User: The target is a bacterial phosphoribosyl-AMP cyclohydrolase.

Target sequence: MAVKGKGLKLDDKGLVAAIVQDAKTGQVLMLGYMNKESAKLTLETGSVWFYSRSRQELWNKGATSGNKLIVKELWLDCDNDAILVKAEPMGPTCHTGETSCFFEPLTMEYVAATKD

Starting minibinder: ESELERAVREAREGRREGKLVFFIGNMLFVYNPKTGRARLLYENAEEVAKELSESEREAIRRGYEEFRRIFQ

All structures and outcomes here are computed predictions, and real binding may differ.

The first round changes binder arginine 68 to histidine. In helix 3, Arg68 forms a salt bridge with target Glu44. Is this a gain or a loss for binding?

Expert: A predicted gain, and it becomes the current lead. His68 both hydrogen-bonds to target Glu44 and rests against it, so a compact polar ring may suit this spot better than a long, flexible charged chain.

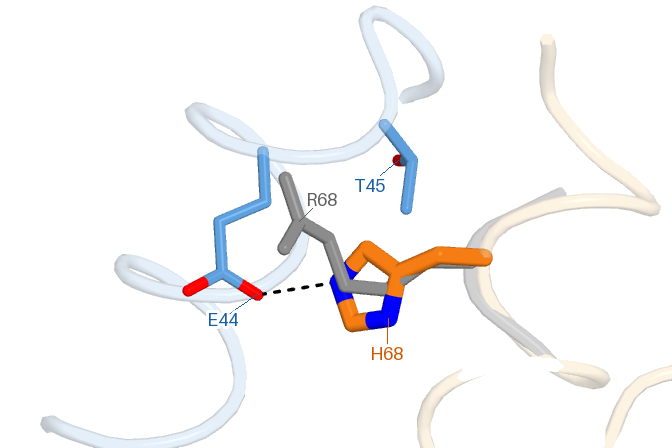
Arginine 68 to histidine, with the old side chain gray, the new one orange, and target Glu44 and Thr45 blue. Only one of the repeated predictions is pictured each time, with dashes for its possible hydrogen bonds; the description keeps to bonds found in a majority of the models.

User: Next come phenylalanine 29 to tryptophan and alanine 38 to tyrosine. Binder Phe29, in strand 2, touches target Glu37 and Leu58; Ala38, in strand 3, touches that leucine and pairs with its backbone. Is this an upgrade?

Expert: No, a large predicted downgrade. The binder has no reliable placement. Two bigger side chains may crowd the area around target Leu58, though this round cannot separate them.

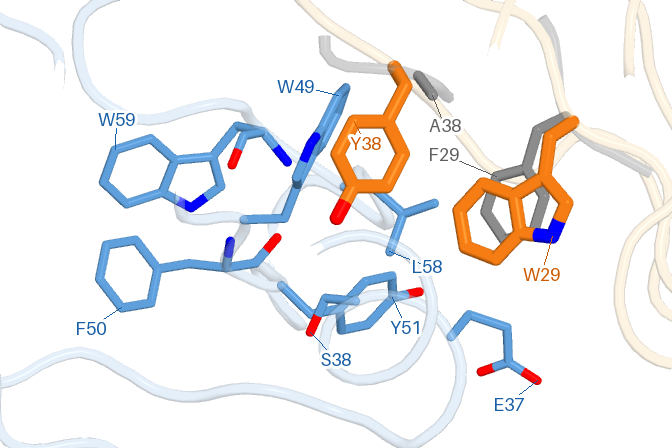
Alanine 38 to tyrosine and phenylalanine 29 to tryptophan, overlaid on the earlier pose near target Glu37, Trp49 and Leu58.

User: Tell me whether lysine 34 to arginine with tyrosine 64 to proline helps or harms. The binder's loop residue Lys34 grazes target Thr64, while Tyr64 hydrogen-bonds to target Lys40 and Glu44.

Expert: It is expected to harm greatly, leaving no trustworthy complex. Proline cannot make those bonds and probably distorts helix 3, but the arginine could contribute too.

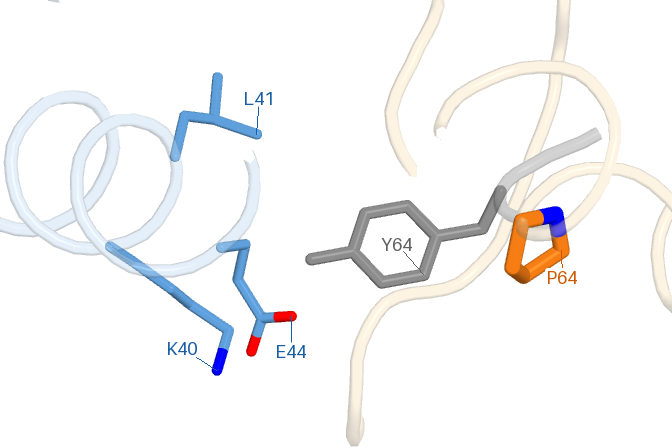
Tyrosine 64 to proline beside target Lys40, Leu41 and Glu44.

User: Binder Phe71, in helix 3, lies against target Thr45 and Trp49. Is phenylalanine 71 to methionine a gain or a loss?

Expert: A loss, as modelled. Met71 reaches the same two residues, so the contacts alone do not explain it.

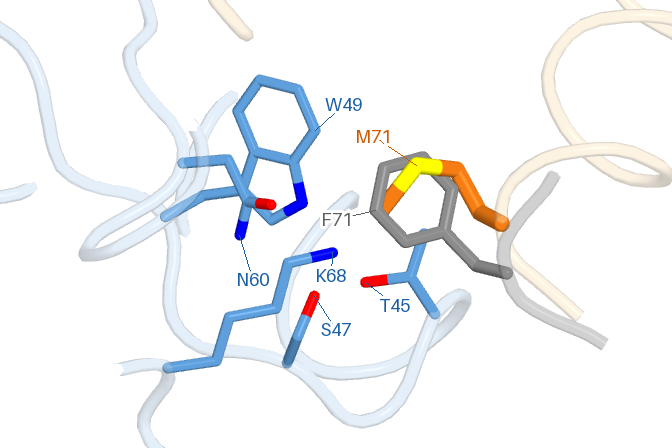
Phenylalanine 71 to methionine near target Thr45, Trp49 and Asn60.

User: Is alanine 38 to histidine an upgrade? This is the binder alanine that pairs with target Leu58.

Expert: No, the prediction is a severe downgrade, with no dependable binding arrangement. Both rings tried here give that result, this one on its own, suggesting that the paired strands leave room for only a small side chain.

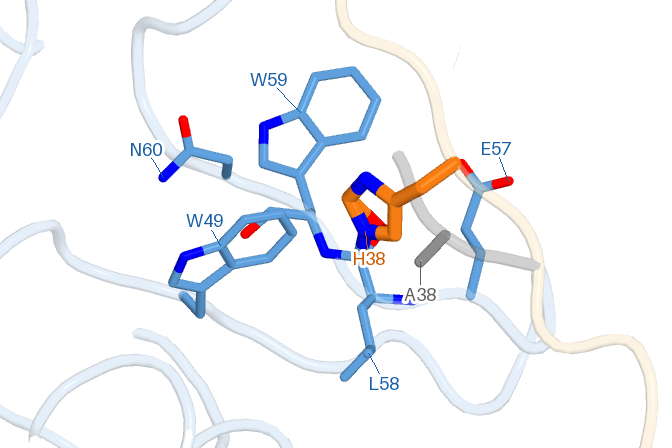
Alanine 38 to histidine among target Trp49, Leu58 and Asn60.

User: Binder Glu65, in helix 3, has no lasting contact with the target. Does glutamate 65 to arginine help or harm?

Expert: It harms predicted binding. Arg65 finds no steady partner either, so contacts offer no explanation; the charge reversal might affect the binder's own helix.

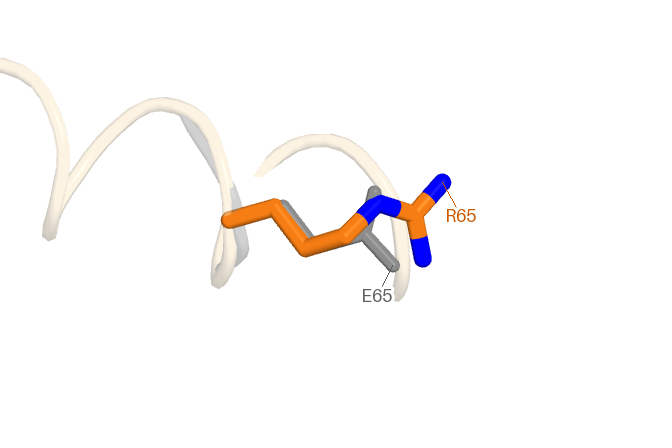
Glutamate 65 to arginine, with no target residue close enough to draw.

User: Now isoleucine 24 to threonine and leucine 40 to glycine. Binder Ile24, in strand 1, touches target Glu37 and Leu41; binder Leu40, in strand 3, sits against target Gln56 and bonds to its backbone. Gain or loss?

Expert: A computed loss. Thr24 hydrogen-bonds to target Glu44, but Gly40 lets go of the target. Other contacts shift, and binder Tyr64 loses its bond to target Lys40. Flexible glycine may loosen the strand pairing, although either mutation could be responsible.

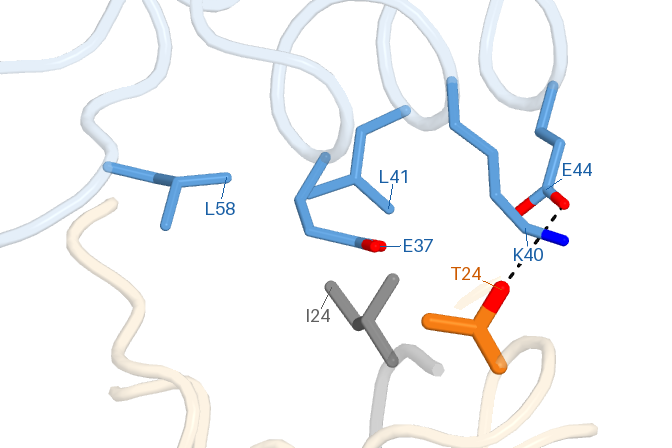
Isoleucine 24 to threonine near target Glu37, Leu41 and Glu44.

User: Is lysine 34 to leucine an upgrade, given that binder Lys34 only brushes target Thr64?

Expert: No, a modelled downgrade. Leu34 makes the same faint contact. Perhaps a greasy side chain is a poor fit for a loop where the target does little to bury it.

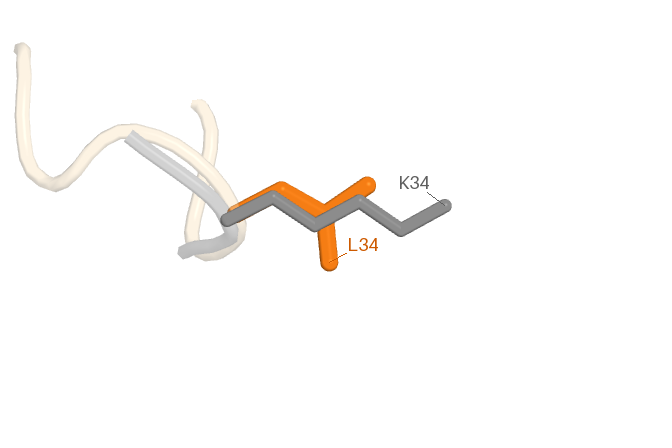
Lysine 34 to leucine, with no target residue near enough to show.

User: Binder Phe67, in helix 3, leans on target Leu41 and Trp49. Tell me plainly whether phenylalanine 67 to arginine helps or harms.

Expert: It harms badly in the prediction, and no convincing complex forms. Burying a charge against these hydrophobic residues is probably costly.

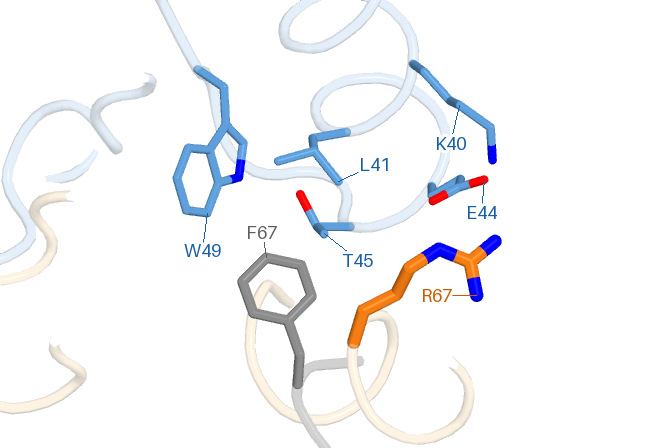
Phenylalanine 67 to arginine, overlaid on the earlier pose near target Leu41 and Trp49.

User: Binder Gly36, in strand 3, shares a backbone hydrogen bond with target Asn60. Would you call glycine 36 to serine a gain or a loss?

Expert: An expected loss. The bond disappears, and Ser36 only skims target Asn60 and nearby residues such as Trp59 and Ala63. The pairing may depend on glycine's small size or its unusual range of backbone angles.

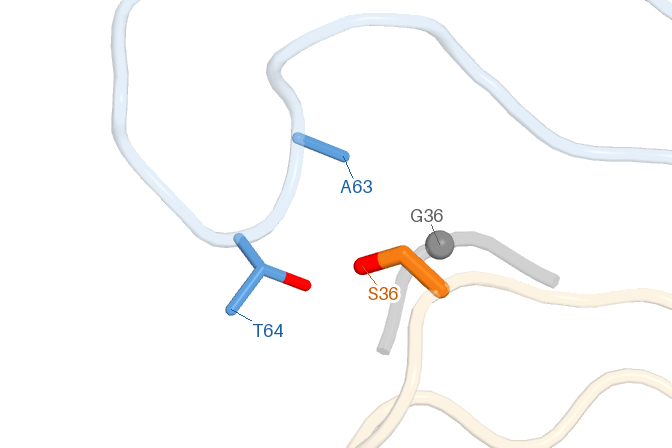
Glycine 36 to serine beside target Ala63 and Thr64.

User: Is histidine 68 to serine an upgrade? The current lead's His68 nestles against target Glu44 and hydrogen-bonds to it.

Expert: No, a predicted downgrade. Ser68 keeps no stable contact. It is probably too short to reach the glutamate that both arginine and histidine engage.

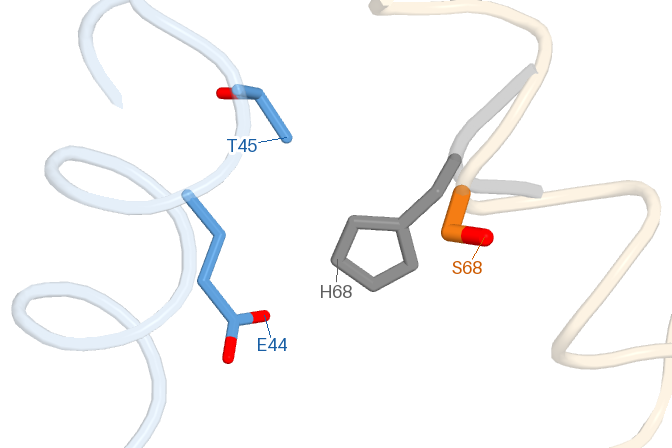
Histidine 68 to serine near target Glu44 and Thr45.

User: Back at binder Gly36, the backbone partner of target Asn60, does glycine 36 to leucine help or harm?

Expert: It is predicted to harm severely, and the binder's placement becomes uncertain. Leucine costs more than serine does, which fits a tight space where added bulk disrupts the strand pairing.

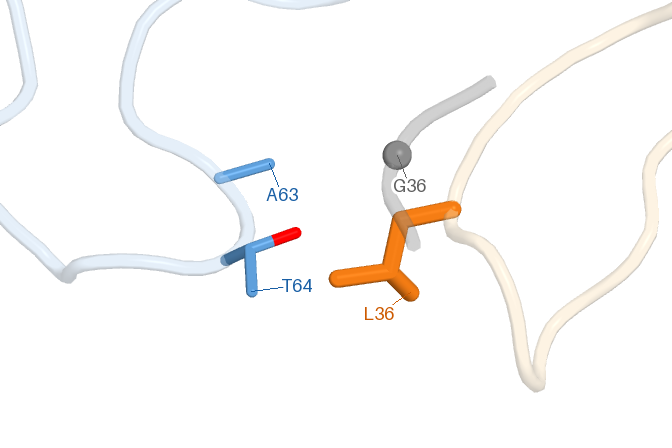
Glycine 36 to leucine beside target Ala63 and Thr64.

User: Binder Tyr31, in strand 2, rests on target Trp49. Is tyrosine 31 to valine a gain or a loss?

Expert: A modelled loss. Val31 hardly reaches the tryptophan, and binder Ile24 slides from target Glu37 and Leu41 to Glu44. The broad tyrosine ring may help hold the sheet in position.

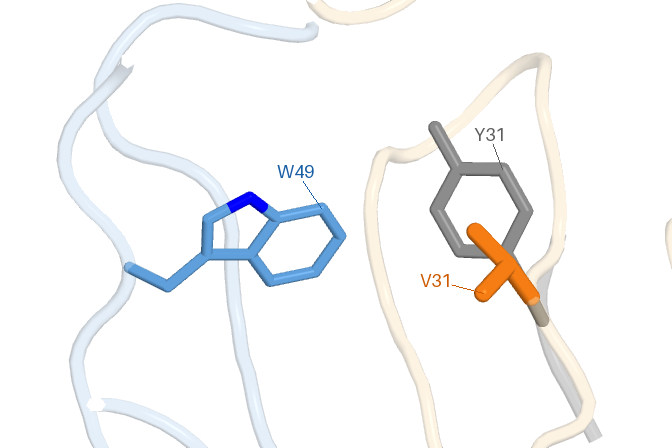
Tyrosine 31 to valine beside target Trp49.

User: What about tyrosine 31 to isoleucine with leucine 40 to valine? The old residues meet target Trp49 and Gln56, respectively. An upgrade?

Expert: No, a steep computed downgrade. Ile31 still contacts target Trp49, but Val40 loses the backbone bond to target Gln56 and touches Glu37 instead. Binder Glu43 also ends up near that glutamate. The binder seems to shift, unpairing the strand end and bringing like charges together, though neither mutation can be blamed alone.

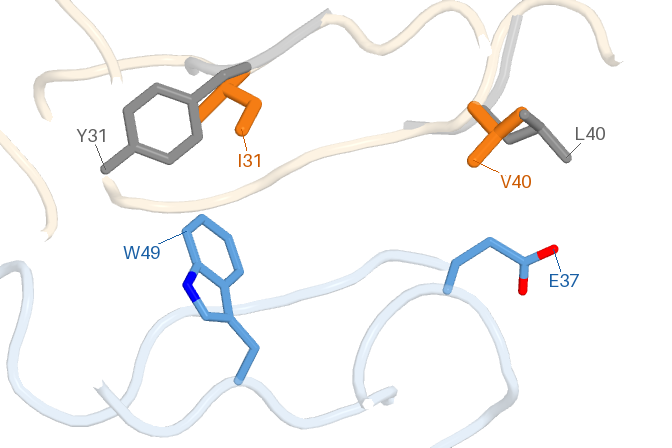
Leucine 40 to valine and tyrosine 31 to isoleucine near target Glu37 and Trp49, with the old binder overlaid on the new pose.

User: Binder Met27 and Phe29, in strand 2, both touch target Glu37, and Phe29 also meets target Leu58. Does methionine 27 to tyrosine with phenylalanine 29 to tyrosine help or harm?

Expert: It harms, according to the prediction. Those contacts survive, and Tyr29 adds a hydrogen bond to target Glu37, so the cause is unclear. The new bond may not repay the cost of stripping water from polar groups.

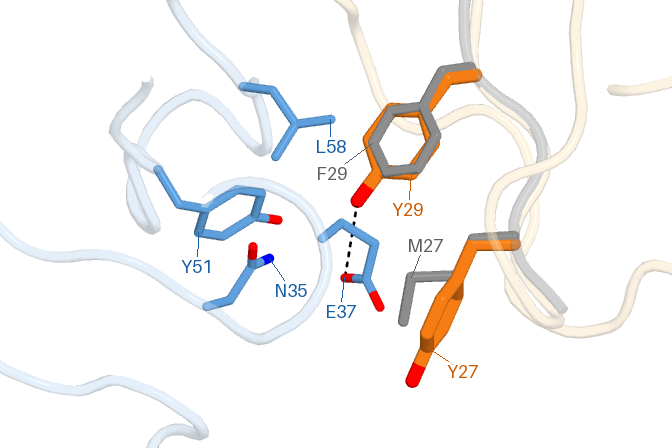
Phenylalanine 29 to tyrosine and methionine 27 to tyrosine near target Glu37, Tyr51 and Leu58.

User: This round pairs serine 55 to glutamate with phenylalanine 67 to leucine, both in helix 3. Binder Ser55 has no regular target partner, and Phe67 contacts target Leu41 and Trp49. Gain or loss?

Expert: A predicted gain, so both mutations join His68 in the current lead. Leu67 keeps only the Trp49 contact. Binder Phe22 now reaches target Leu58, Phe29 trades target Glu37 for Tyr51, and Phe71 reaches target Asn60, while Arg39 leaves target Glu57. A smaller hydrophobic residue at 67 may let its neighbours settle closer, but its effect cannot be separated from that of Glu55.

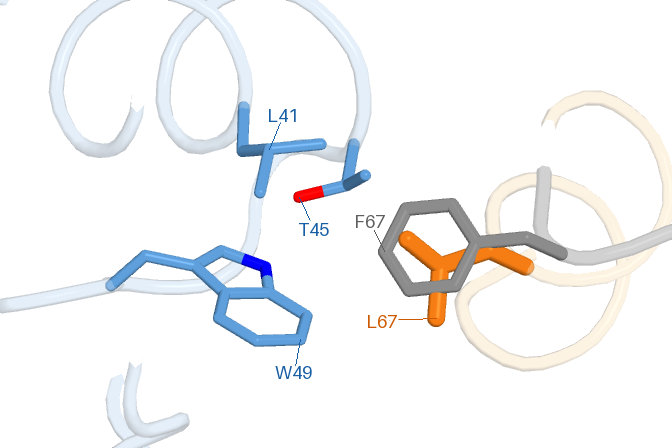
Phenylalanine 67 to leucine among target Leu41, Thr45 and Trp49.

User: Binder Phe71 now touches target Thr45, Ser47, Trp49 and Asn60. Is phenylalanine 71 to methionine an upgrade in this setting?

Expert: Yes, a modelled upgrade, and it enters the current lead. Met71 keeps those contacts except for Ser47, so they do not explain the gain. The same mutation is unfavourable in the earlier background, which suggests that context matters: flexible methionine may fit better with binder Leu67 one helical turn away than with Phe67.

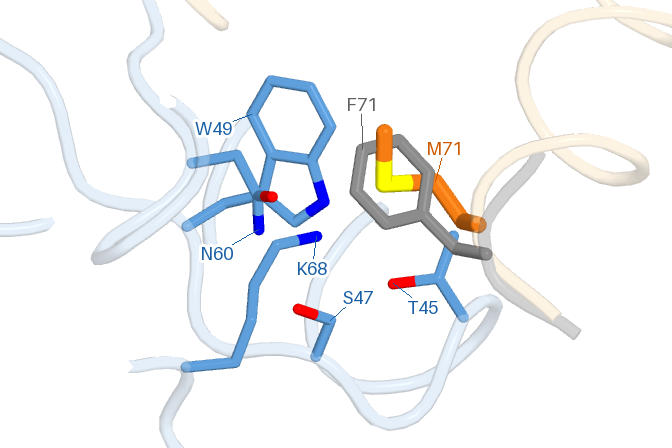
Phenylalanine 71 to methionine near target Thr45, Ser47, Trp49 and Asn60.

User: Next are arginine 37 to tyrosine and methionine 71 to alanine. Binder Arg37, in strand 3, forms a salt bridge with target Glu57 and lies along Trp59, close to the target's like-charged Arg55. Binder Met71 touches target Thr45, Trp49 and Asn60. Does the pair help or harm?

Expert: It harms expected binding greatly. Tyr37 touches target Arg55, Glu57 and Trp59 but has no salt bridge, and Ala71 retains only target Thr45. Binder Leu40 also loses its backbone bond to target Gln56. Lost charge pairing and lost packing could both contribute.

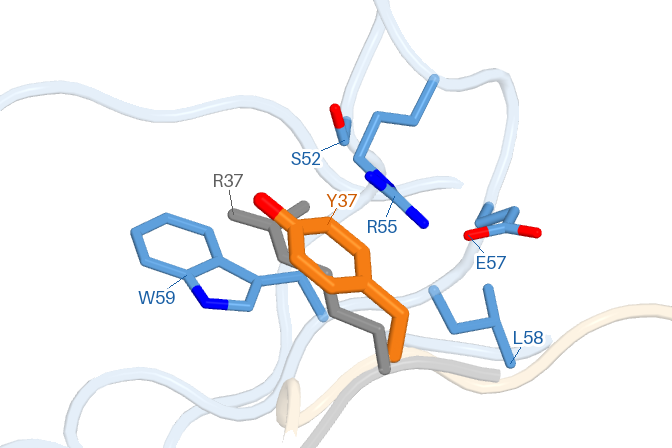
Arginine 37 to tyrosine beside target Arg55, Glu57 and Trp59.

User: Binder Asn44 sits in a loop without persistent target contact. Is asparagine 44 to aspartate a gain or a loss?

Expert: A large predicted loss. Asp44 also lacks a partner, yet binder Phe22, Phe29 and Thr35 lose their respective contacts with target Leu58, Tyr51 and Thr64. The effect looks indirect, perhaps because the new charge reshapes the loop.

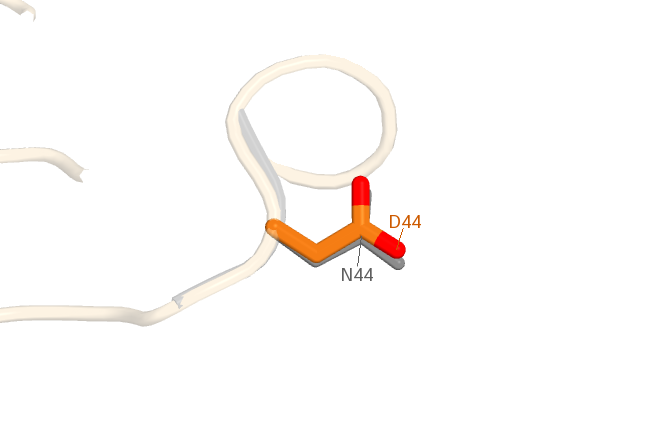
Asparagine 44 to aspartate, with the old binder overlaid on the new pose and no target residue close enough to draw.

User: Which design is best overall?

Expert: The one combining serine 55 to glutamate, phenylalanine 67 to leucine, arginine 68 to histidine and phenylalanine 71 to methionine. It is predicted to be far better than the start, with a confidently modelled interface.

Final sequence: ESELERAVREAREGRREGKLVFFIGNMLFVYNPKTGRARLLYENAEEVAKELSEEEREAIRRGYEELHRIMQ

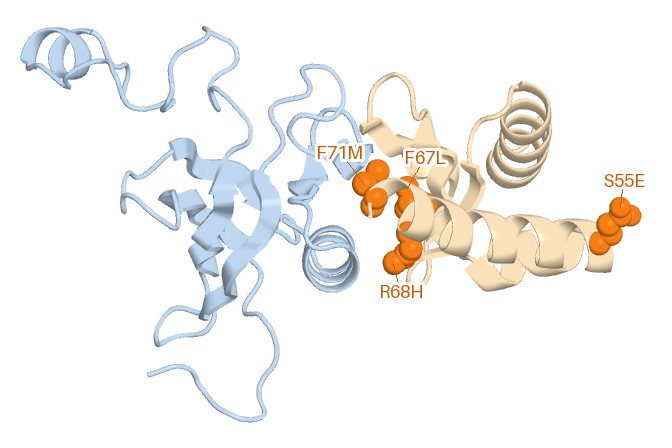
The final complex, with the target pale blue, the binder pale orange and the side chains changed from the start as orange spheres.

User: What does this target want from a binder?

Expert: The predictions favor a paired strand, with binder Gly36, Ala38 and Leu40 bonding to the backbones of target Asn60, Leu58 and Gln56. They favor glycine at 36 and a small side chain at 38. Keeping Leu40, and Arg37 for its salt bridge to target Glu57, also looks sensible, though that evidence comes from paired mutations.

Beside the strand, they favor hydrophobic cover. Binder Tyr31, Leu67 and Met71 gather around target Trp49, Phe22 and Phe29 meet target Leu58, and Ile24 meets target Leu41. Methionine at 71 is preferred only in the design carrying Leu67 and Glu55. Target Glu44 appears to want polar partners long enough to reach it, supplied by binder Tyr64 and His68.

The predictions argue against bulk at binder positions 36 and 38, arginine at 67, short side chains at 31 and 68, and probably proline in helix 3. They also favor retaining Lys34, Asn44 and Glu65: even with little or no target contact, each of these binder residues does better than the replacement tried alone.